# A nanobody against YdfQ

The surface that this nanobody covered on the thioredoxin-like protein YdfQ was made up of loops, a short stretch of strand and parts of the nearby helices.

Target sequence: MKEMTGLHSLVSIENFIKQHKFSFIYISRPGCTVCHAVLPQLRIVLDQFPNIKLGHINADDVAEVAGRFSVFTVPVLLLFIDGTEFLREARFVHFEQLEQKLKRVYRLYEGE

Starting nanobody: EVQLLESGGGEVQPGGSLRLSCAASGFTLSSYIMSWYRQAPGKQREWVSTITDDGSLFYAESVKGRFTISRDNAKNTLYLQMSSLRAEDTAVYYCAKGNENGTVNPDDRYSWGQGTLVTVKP

In silico complex, binder last:
């Protein structure tokens, strides 16, 4: 089971994105039923990608995500590669398509 | 076919007020996340405010308490009521319609209007 790192400030989020080749960030709010349903399936998908590091943001705790990442709804899934946003999924996550996109970009960028 | 037309900009003294409008066509405004951005000369485009399709409101810290985003669904129009204006609010203000998932470039995440200039005199 892939570790999920809680990110509680804009500084820690930026550091997480800088420190890892592949940073996947899951953004949720407490009481978001769709968010709770998305997370188990997301973890299953991400287990296929050992070098993708998983972070979690509670949008109620880090208000700055709205301005920094244009995050105004939940859930939001973001993939960063070498600090650059490559993929974004919001609200209605299509896991088969997400998995196919991740397989493609992971293979392309894993060895540089 | 998506069109966004901003208006209401102009020159104003510090402490003054302006109301910006964004008339939308080619889509139903209330079905999308709608935002205001601004760009001062020589600076990067800066997020100002957002209203979601479910009516949730978001504001940049620099404008919170001074600006109010709203919409009139019957007129398919987005508004930004600006008050207590300061010199640092001088910028071209852009209306933005949120686009589909999967967009990587921030400028591609939105359909943009042409902008309306707000000048707050020193």
């Amino acid at each position: 089971m892939k570790e999920m790192t809680g990110l509680h400030s804009l500084v820690s989020i930026e550091n997480f994105i800088k420190q890892h080749k592949f940073s996947f960030i899951y953004i949720s709010r407490p009481g978001c039923t769709v968010c709770h349903a998305v997370l188990p399936q997301l973890r299953i998908v991400l287990d296929q990608f050992p070098n993708i590091k998983l972070g979690h943001i509670n949008a109620d705790d880090v208000a700055e995500v709205a301005g920094r990442f244009s995050v105004f709804t939940v859930p939001v899934l973001l993939l960063f590669i070498d600090g650059t946003e490559f993929l974004r999924e919001a609200r209605f996550v299509h896991f088969e398509q997400l998995e196919q996109k991740l397989k493609r970009v992971y293979r392309l960028y894993e060895g540089e | 076919e998506v069109q966004l037309l901003e208006s209401g900009g102009g020159e104003v003294q510090p402490g003054g007020s302006l109301r910006l409008s964004c008339a939308a066509s080619g889509f139903t405004l209330s079905s999308y996340i709608m935002s205001w951005y601004r760009q001062a000369p020589g600076k990067q485009r800066e997020w100002v405010s957002t209203i979601t399709d479910d009516g949730s409101l978001f504001y940049a810290e620099s404008v919170k308490g001074r600006f109010t985003i709203s919409r009139d669904n019957a007129k398919n129009t987005l508004y930004l009521q600006m008050s207590s204006l300061r010199a640092e609010d001088t910028a071209v203000y852009y209306c933005a319609k949120g686009n589909e998932n999967g967009t990587v470039n921030p400028d591609d995440r939105y359909s943009w209007g042409q902008g309306t200039l707000v000048t707050v005199k020193p």

Nothing was measured at the bench; all structures and binding outcomes were computed. Numbering runs sequentially along each chain, not by an antibody scheme, and mutations always refer to the binder. The starting design, the first lead, could not be placed on the target with confidence.

## CDR2 and the middle of CDR3

The first trial set S56->R + G102->F against the starting design, and the predicted advantage went to the start. Neither molecule had a reliable pose, so contacts could not explain the difference.

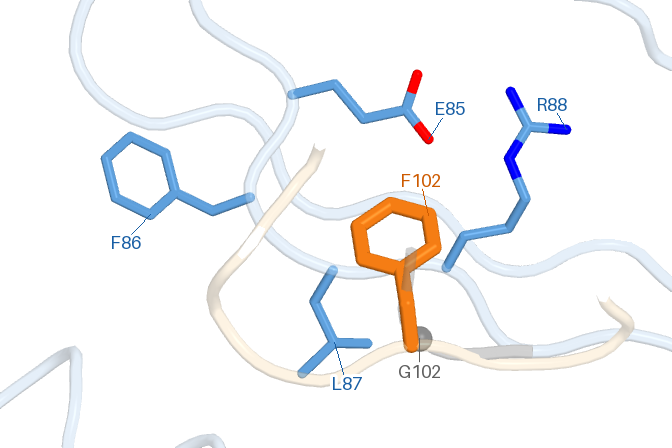
G102->F near target E85, F86, L87 and R88, with the old side chain gray, the new one orange and target residues blue, as in all close-ups. These views use one predicted model apiece and draw its polar contacts as dashes; the discussion ignores those that don't recur across predictions.

Engineering in D54->E + G102->F gave the target a tighter predicted partner, which became the current lead. A defined pose appeared, with binder E54 forming a salt bridge to target R91 and binder F102 resting against target T73, A90 and R91. The longer acid may have reached the arginine more easily, while the ring supplied surface that glycine lacks. Since the first trial also contained F102, the ring did not guarantee a gain.

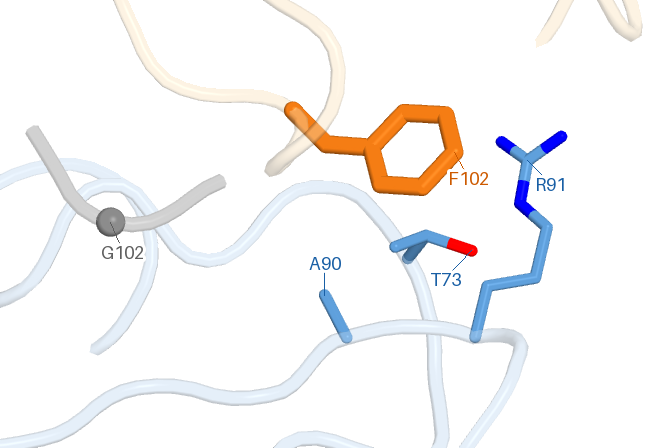
G102->F with target T73, A90 and R91, the old binder laid onto the new pose.

With F102->G + T103->I, the modelled association deteriorated sharply, and the pair was dropped. Glycine removed the ring from target T73, A90 and R91, and isoleucine replaced a threonine lying against target R88. The pose became uncertain, plausibly for want of the ring, although isoleucine may have contributed.

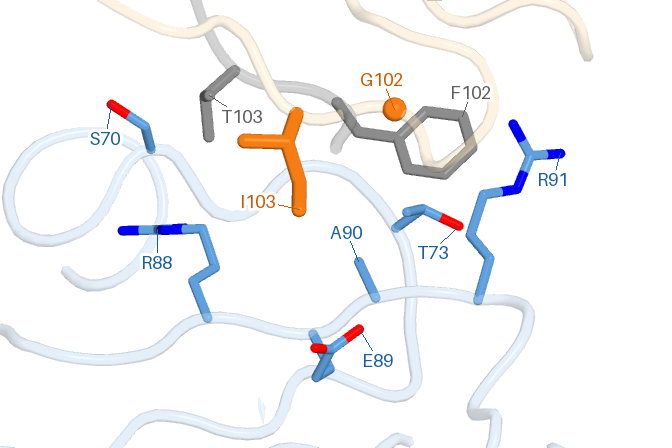
F102->G + T103->I with target T73, R88, A90 and R91.

In predicted binding, D53->R + F102->Y was a long step backward from the current lead. Binder D53 had formed a salt bridge with target R91, so arginine probably turned attraction into repulsion. Tyrosine kept the ring and added a hydroxyl, but with two changes and no dependable pose, its own effect was unknown.

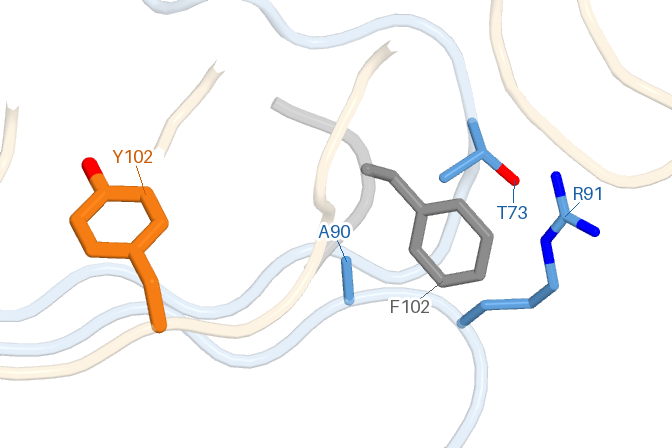
F102->Y with target T73, A90 and R91, the variant laid onto the earlier pose.

The computed effect of D53->W + F102->E was strongly unfavorable, and the lead stood. Tryptophan removed an acid paired with target R91, while glutamate put a charge where the ring had met target T73, A90 and R91. No convincing pose remained, suggesting that the new acid could not make up for those losses.

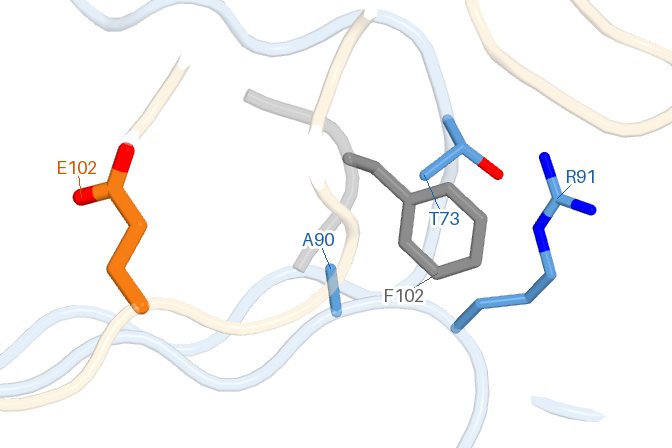
F102->E with target T73, A90 and R91, the variant laid onto the earlier pose.

## Around target F72 and R91

Prediction placed S56->R + G98->D far above the current lead, and both mutations were carried forward. Neither old residue had made a steady contact. Binder R56 now sat near the like charge of target R29, and binder D98 only grazed target F72, which hardly explained the gain.

The pose had shifted, however. Binder E100 gained a salt bridge to target R91, binder N101 hydrogen-bonded to the backbone of target A90, and binder F102 reached target E85. Binder E54 and F102 left target R91, and binder I33 left target F72. This reseating may have been the benefit, though neither mutation could be credited alone.

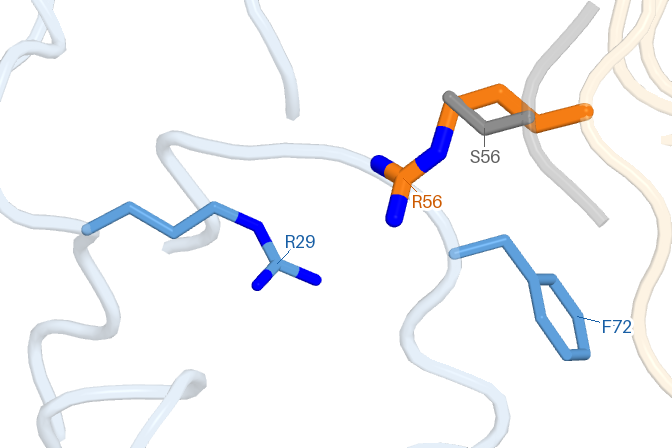
S56->R with target R29 and F72.

For T50->Y + T103->E versus the current lead, the predicted advantage lay heavily with the lead. Binder T50 had touched target F72, and binder T103 had leaned on and hydrogen-bonded to target K101. The variant had no settled pose. Glutamate might suit a lysine, so crowding of F72 by tyrosine was a reasonable but unproven explanation.

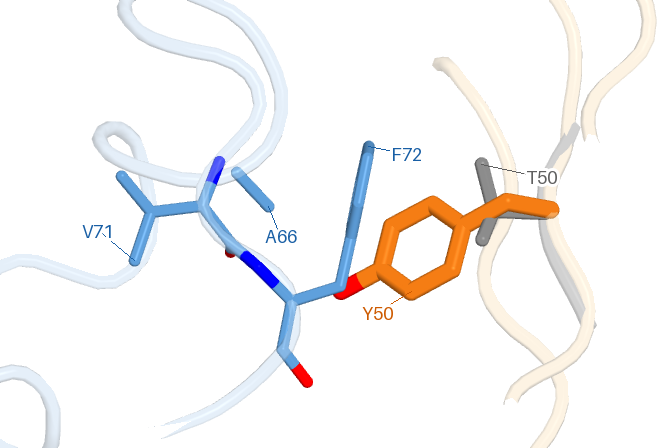
T50->Y with target A66, V71 and F72, the variant laid onto the earlier pose.

Introducing E100->L + R109->L left the nanobody an essentially unchanged partner in the prediction, and the pair was not kept. Position 100 traded its salt bridge with target R91 for contact with target A90. Position 109 stayed against target R88, shedding a like-charge pairing but also a hydrogen bond to the backbone of target S70. Binder I33 regained target F72, and binder Y110 hydrogen-bonded to target S70. Gains and losses apparently cancelled.

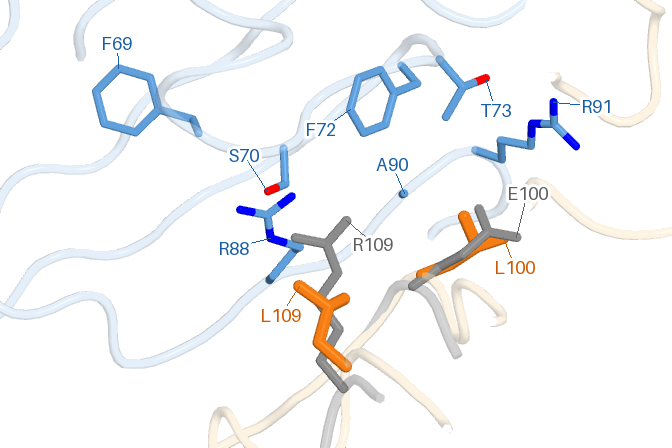
E100->L + R109->L with target S70, R88, A90 and R91.

With S35->R + E100->D, the computed association weakened greatly, and the lead was retained. Binder S35 had only brushed target F72, whereas arginine hydrogen-bonded to target S70 and the backbone of G67 and R68. But the shorter acid at 100 lost target R91, and in the shifted pose binder W47 and T50 left target F72, with W47 moving to target L10, E64 and R68. The new bonds seemed poor compensation.

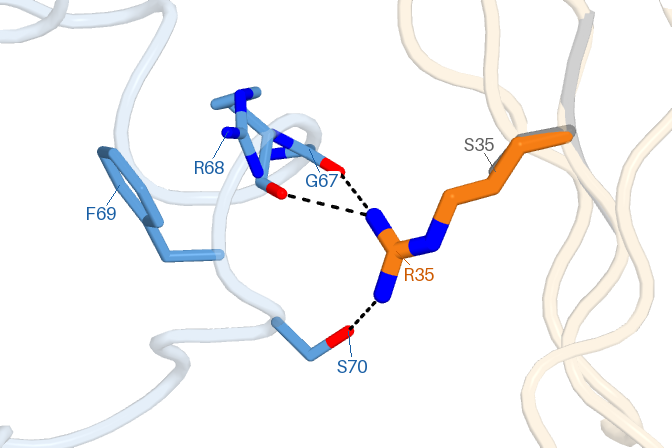
S35->R with target G67, R68, F69 and S70, the old binder laid onto the new pose.

## CDR3 along the target strand and K101

In modelled binding, D98->I + V104->Y was a step backward from the current lead. Isoleucine lost the aspartate's glancing contact with target F72. Tyrosine kept valine's packing and backbone hydrogen bond with target F86 and added a hydrogen bond to target R104. Binder R109 left target S70 and R88 for a salt bridge with target E85, while binder I33 and E54 recovered earlier contacts. This mixed exchange did not clearly explain the decline.

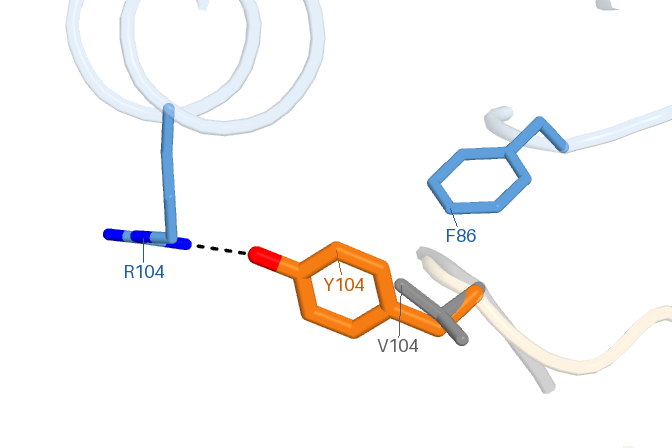
V104->Y with target F86 and R104.

The predicted effect of F102->G + T103->L was severely unfavorable, leaving the lead in place. Binder F102 had by then lain along target E85, F86 and R88, pairing backbones with R88. Glycine removed the ring and probably loosened the loop, while leucine could not reproduce threonine's hydrogen bond to target K101. The variant could not be placed reliably.

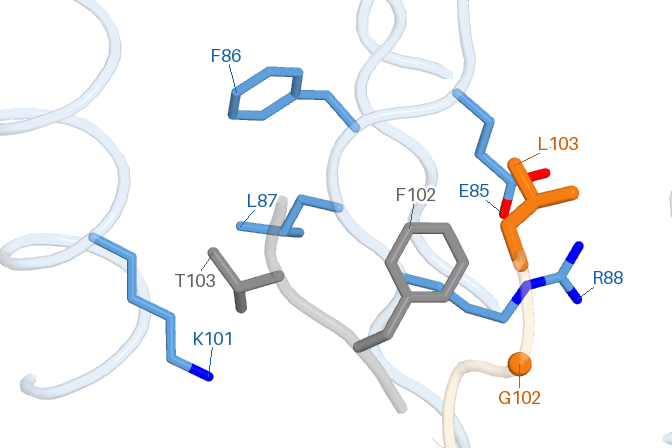
F102->G + T103->L with target E85, F86, R88 and K101, the variant laid onto the earlier pose.

The calculation put R56->Y + R109->N far below the current lead. Both arginines had been near like charges, target R29 and R88 respectively, yet replacing them left the pose undefined. Binder R109 had also lain against R88 and hydrogen-bonded to the backbone of target S70, contacts that may have mattered. Unlike the leucine tried earlier, asparagine offered little nonpolar surface in exchange.

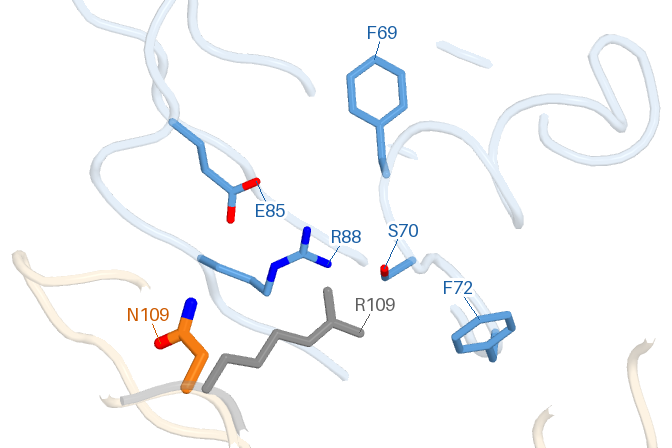
R109->N with target S70, E85 and R88.

Comparing T103->D + N105->P with the current lead gave the predicted advantage to the variant, which took over. Aspartate turned the hydrogen bond with target K101 into a salt bridge. Position 105 made no lasting contact before or after, though proline may have stiffened the loop. As the pose shifted, binder T52 met target F72 and binder F102 exchanged target E85 for A90, while binder Y37 and N101 lost hydrogen bonds. Either mutation could have driven the gain.

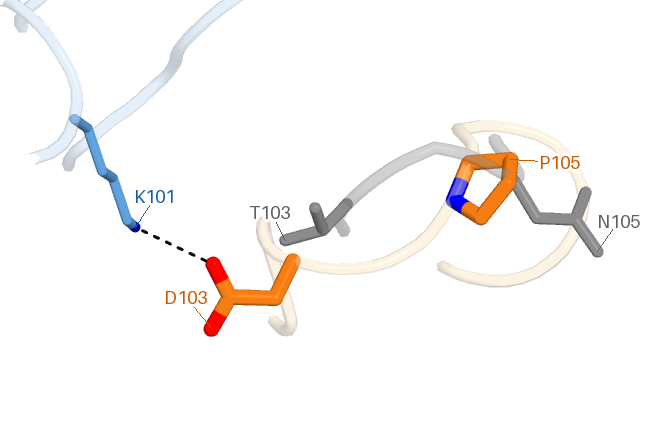
T103->D + N105->P with target K101, the old binder laid onto the new pose.

## The F72 patch and the flanking charges

Building in I33->Y + T50->W made a much looser predicted partner, which was discarded. Binder I33 had contacted target F72 and T73, and binder T50 had also flanked F72. No trustworthy pose survived, perhaps because the large aromatics filled the space the target ring needed.

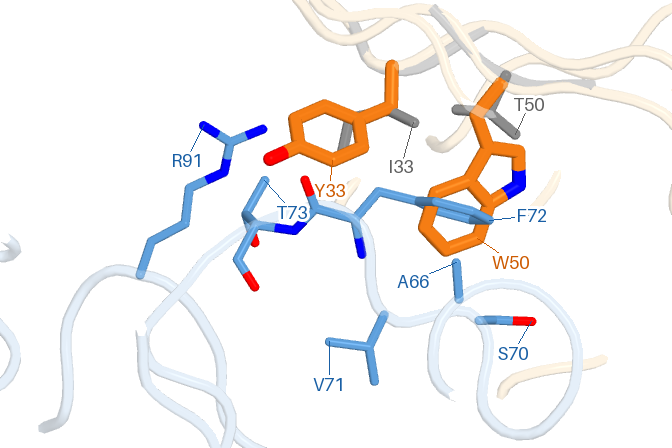
I33->Y + T50->W with target A66, F72 and T73, the variant laid onto the earlier pose.

With D53->T + F58->L, the modelled association fell steeply, and the lead held. Threonine could not keep the salt bridge to target R91, and leucine replaced a flat ring lying against target A66 and F72. Either loss might have accounted for the unresolved pose.

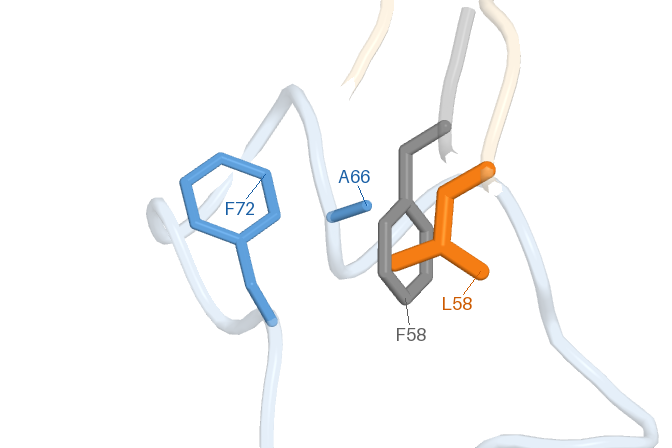
F58->L with target A66 and F72.

In computed binding, R56->Q + D103->E was a large step backward from the current lead. Glutamine gave up arginine's contact with target R29 and merely skimmed target F72. Glutamate still touched target K101 but made its salt bridge with target R104 instead. The pose shifted, and binder F102 left target A90 for E85. Despite restored hydrogen bonds to the target strand, the longer acid or the missing arginine apparently seated the nanobody less well.

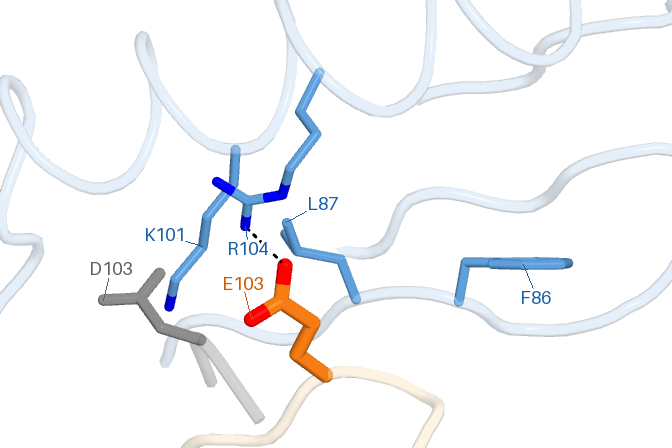
D103->E with target K101 and R104, the old binder laid onto the new pose.

## The whole interface

The best design carried D54->E + S56->R + G98->D + G102->F + T103->D + N105->P. It had a confidently modelled interface and was predicted to bind far better than the start.

Final sequence: EVQLLESGGGEVQPGGSLRLSCAASGFTLSSYIMSWYRQAPGKQREWVSTITDEGRLFYAESVKGRFTISRDNAKNTLYLQMSSLRAEDTAVYYCAKDNENFDVPPDDRYSWGQGTLVTVKP

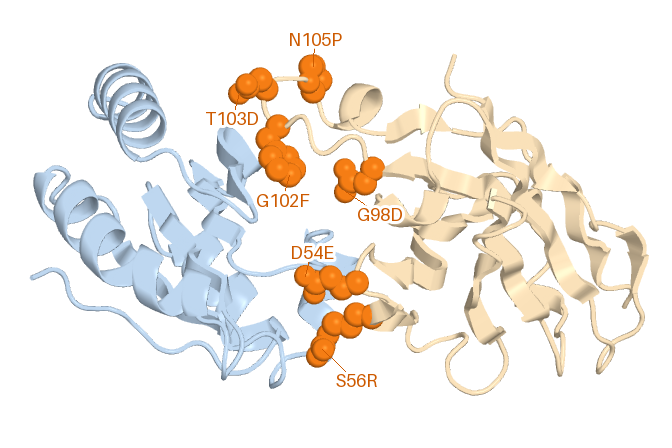
The final complex, with the target pale blue, the binder pale orange and side chains that differ from the start as orange spheres.

The predictions favored a binder that surrounded target F72 with modest side chains at I33, T50 and T52 and aromatics at W47 and F58. They also favored phenylalanine at binder 102 against the target's R88 to A90 strand, and acids facing its basic residues: binder D53 and E100 at target R91, and binder D103 at target K101. Of these acids, E100 appeared replaceable, at least by leucine alongside R109->L.

Variants that added bulk at binder 33, 35 or 50, removed the acid at 53 or replaced F102 were all strongly disfavored, although each change came with a second mutation. Nearby like charges alone were a poor reason to remove binder R56 or R109, and the predictions did not reward extra hydrogen bonds gained at the expense of packing around target F72.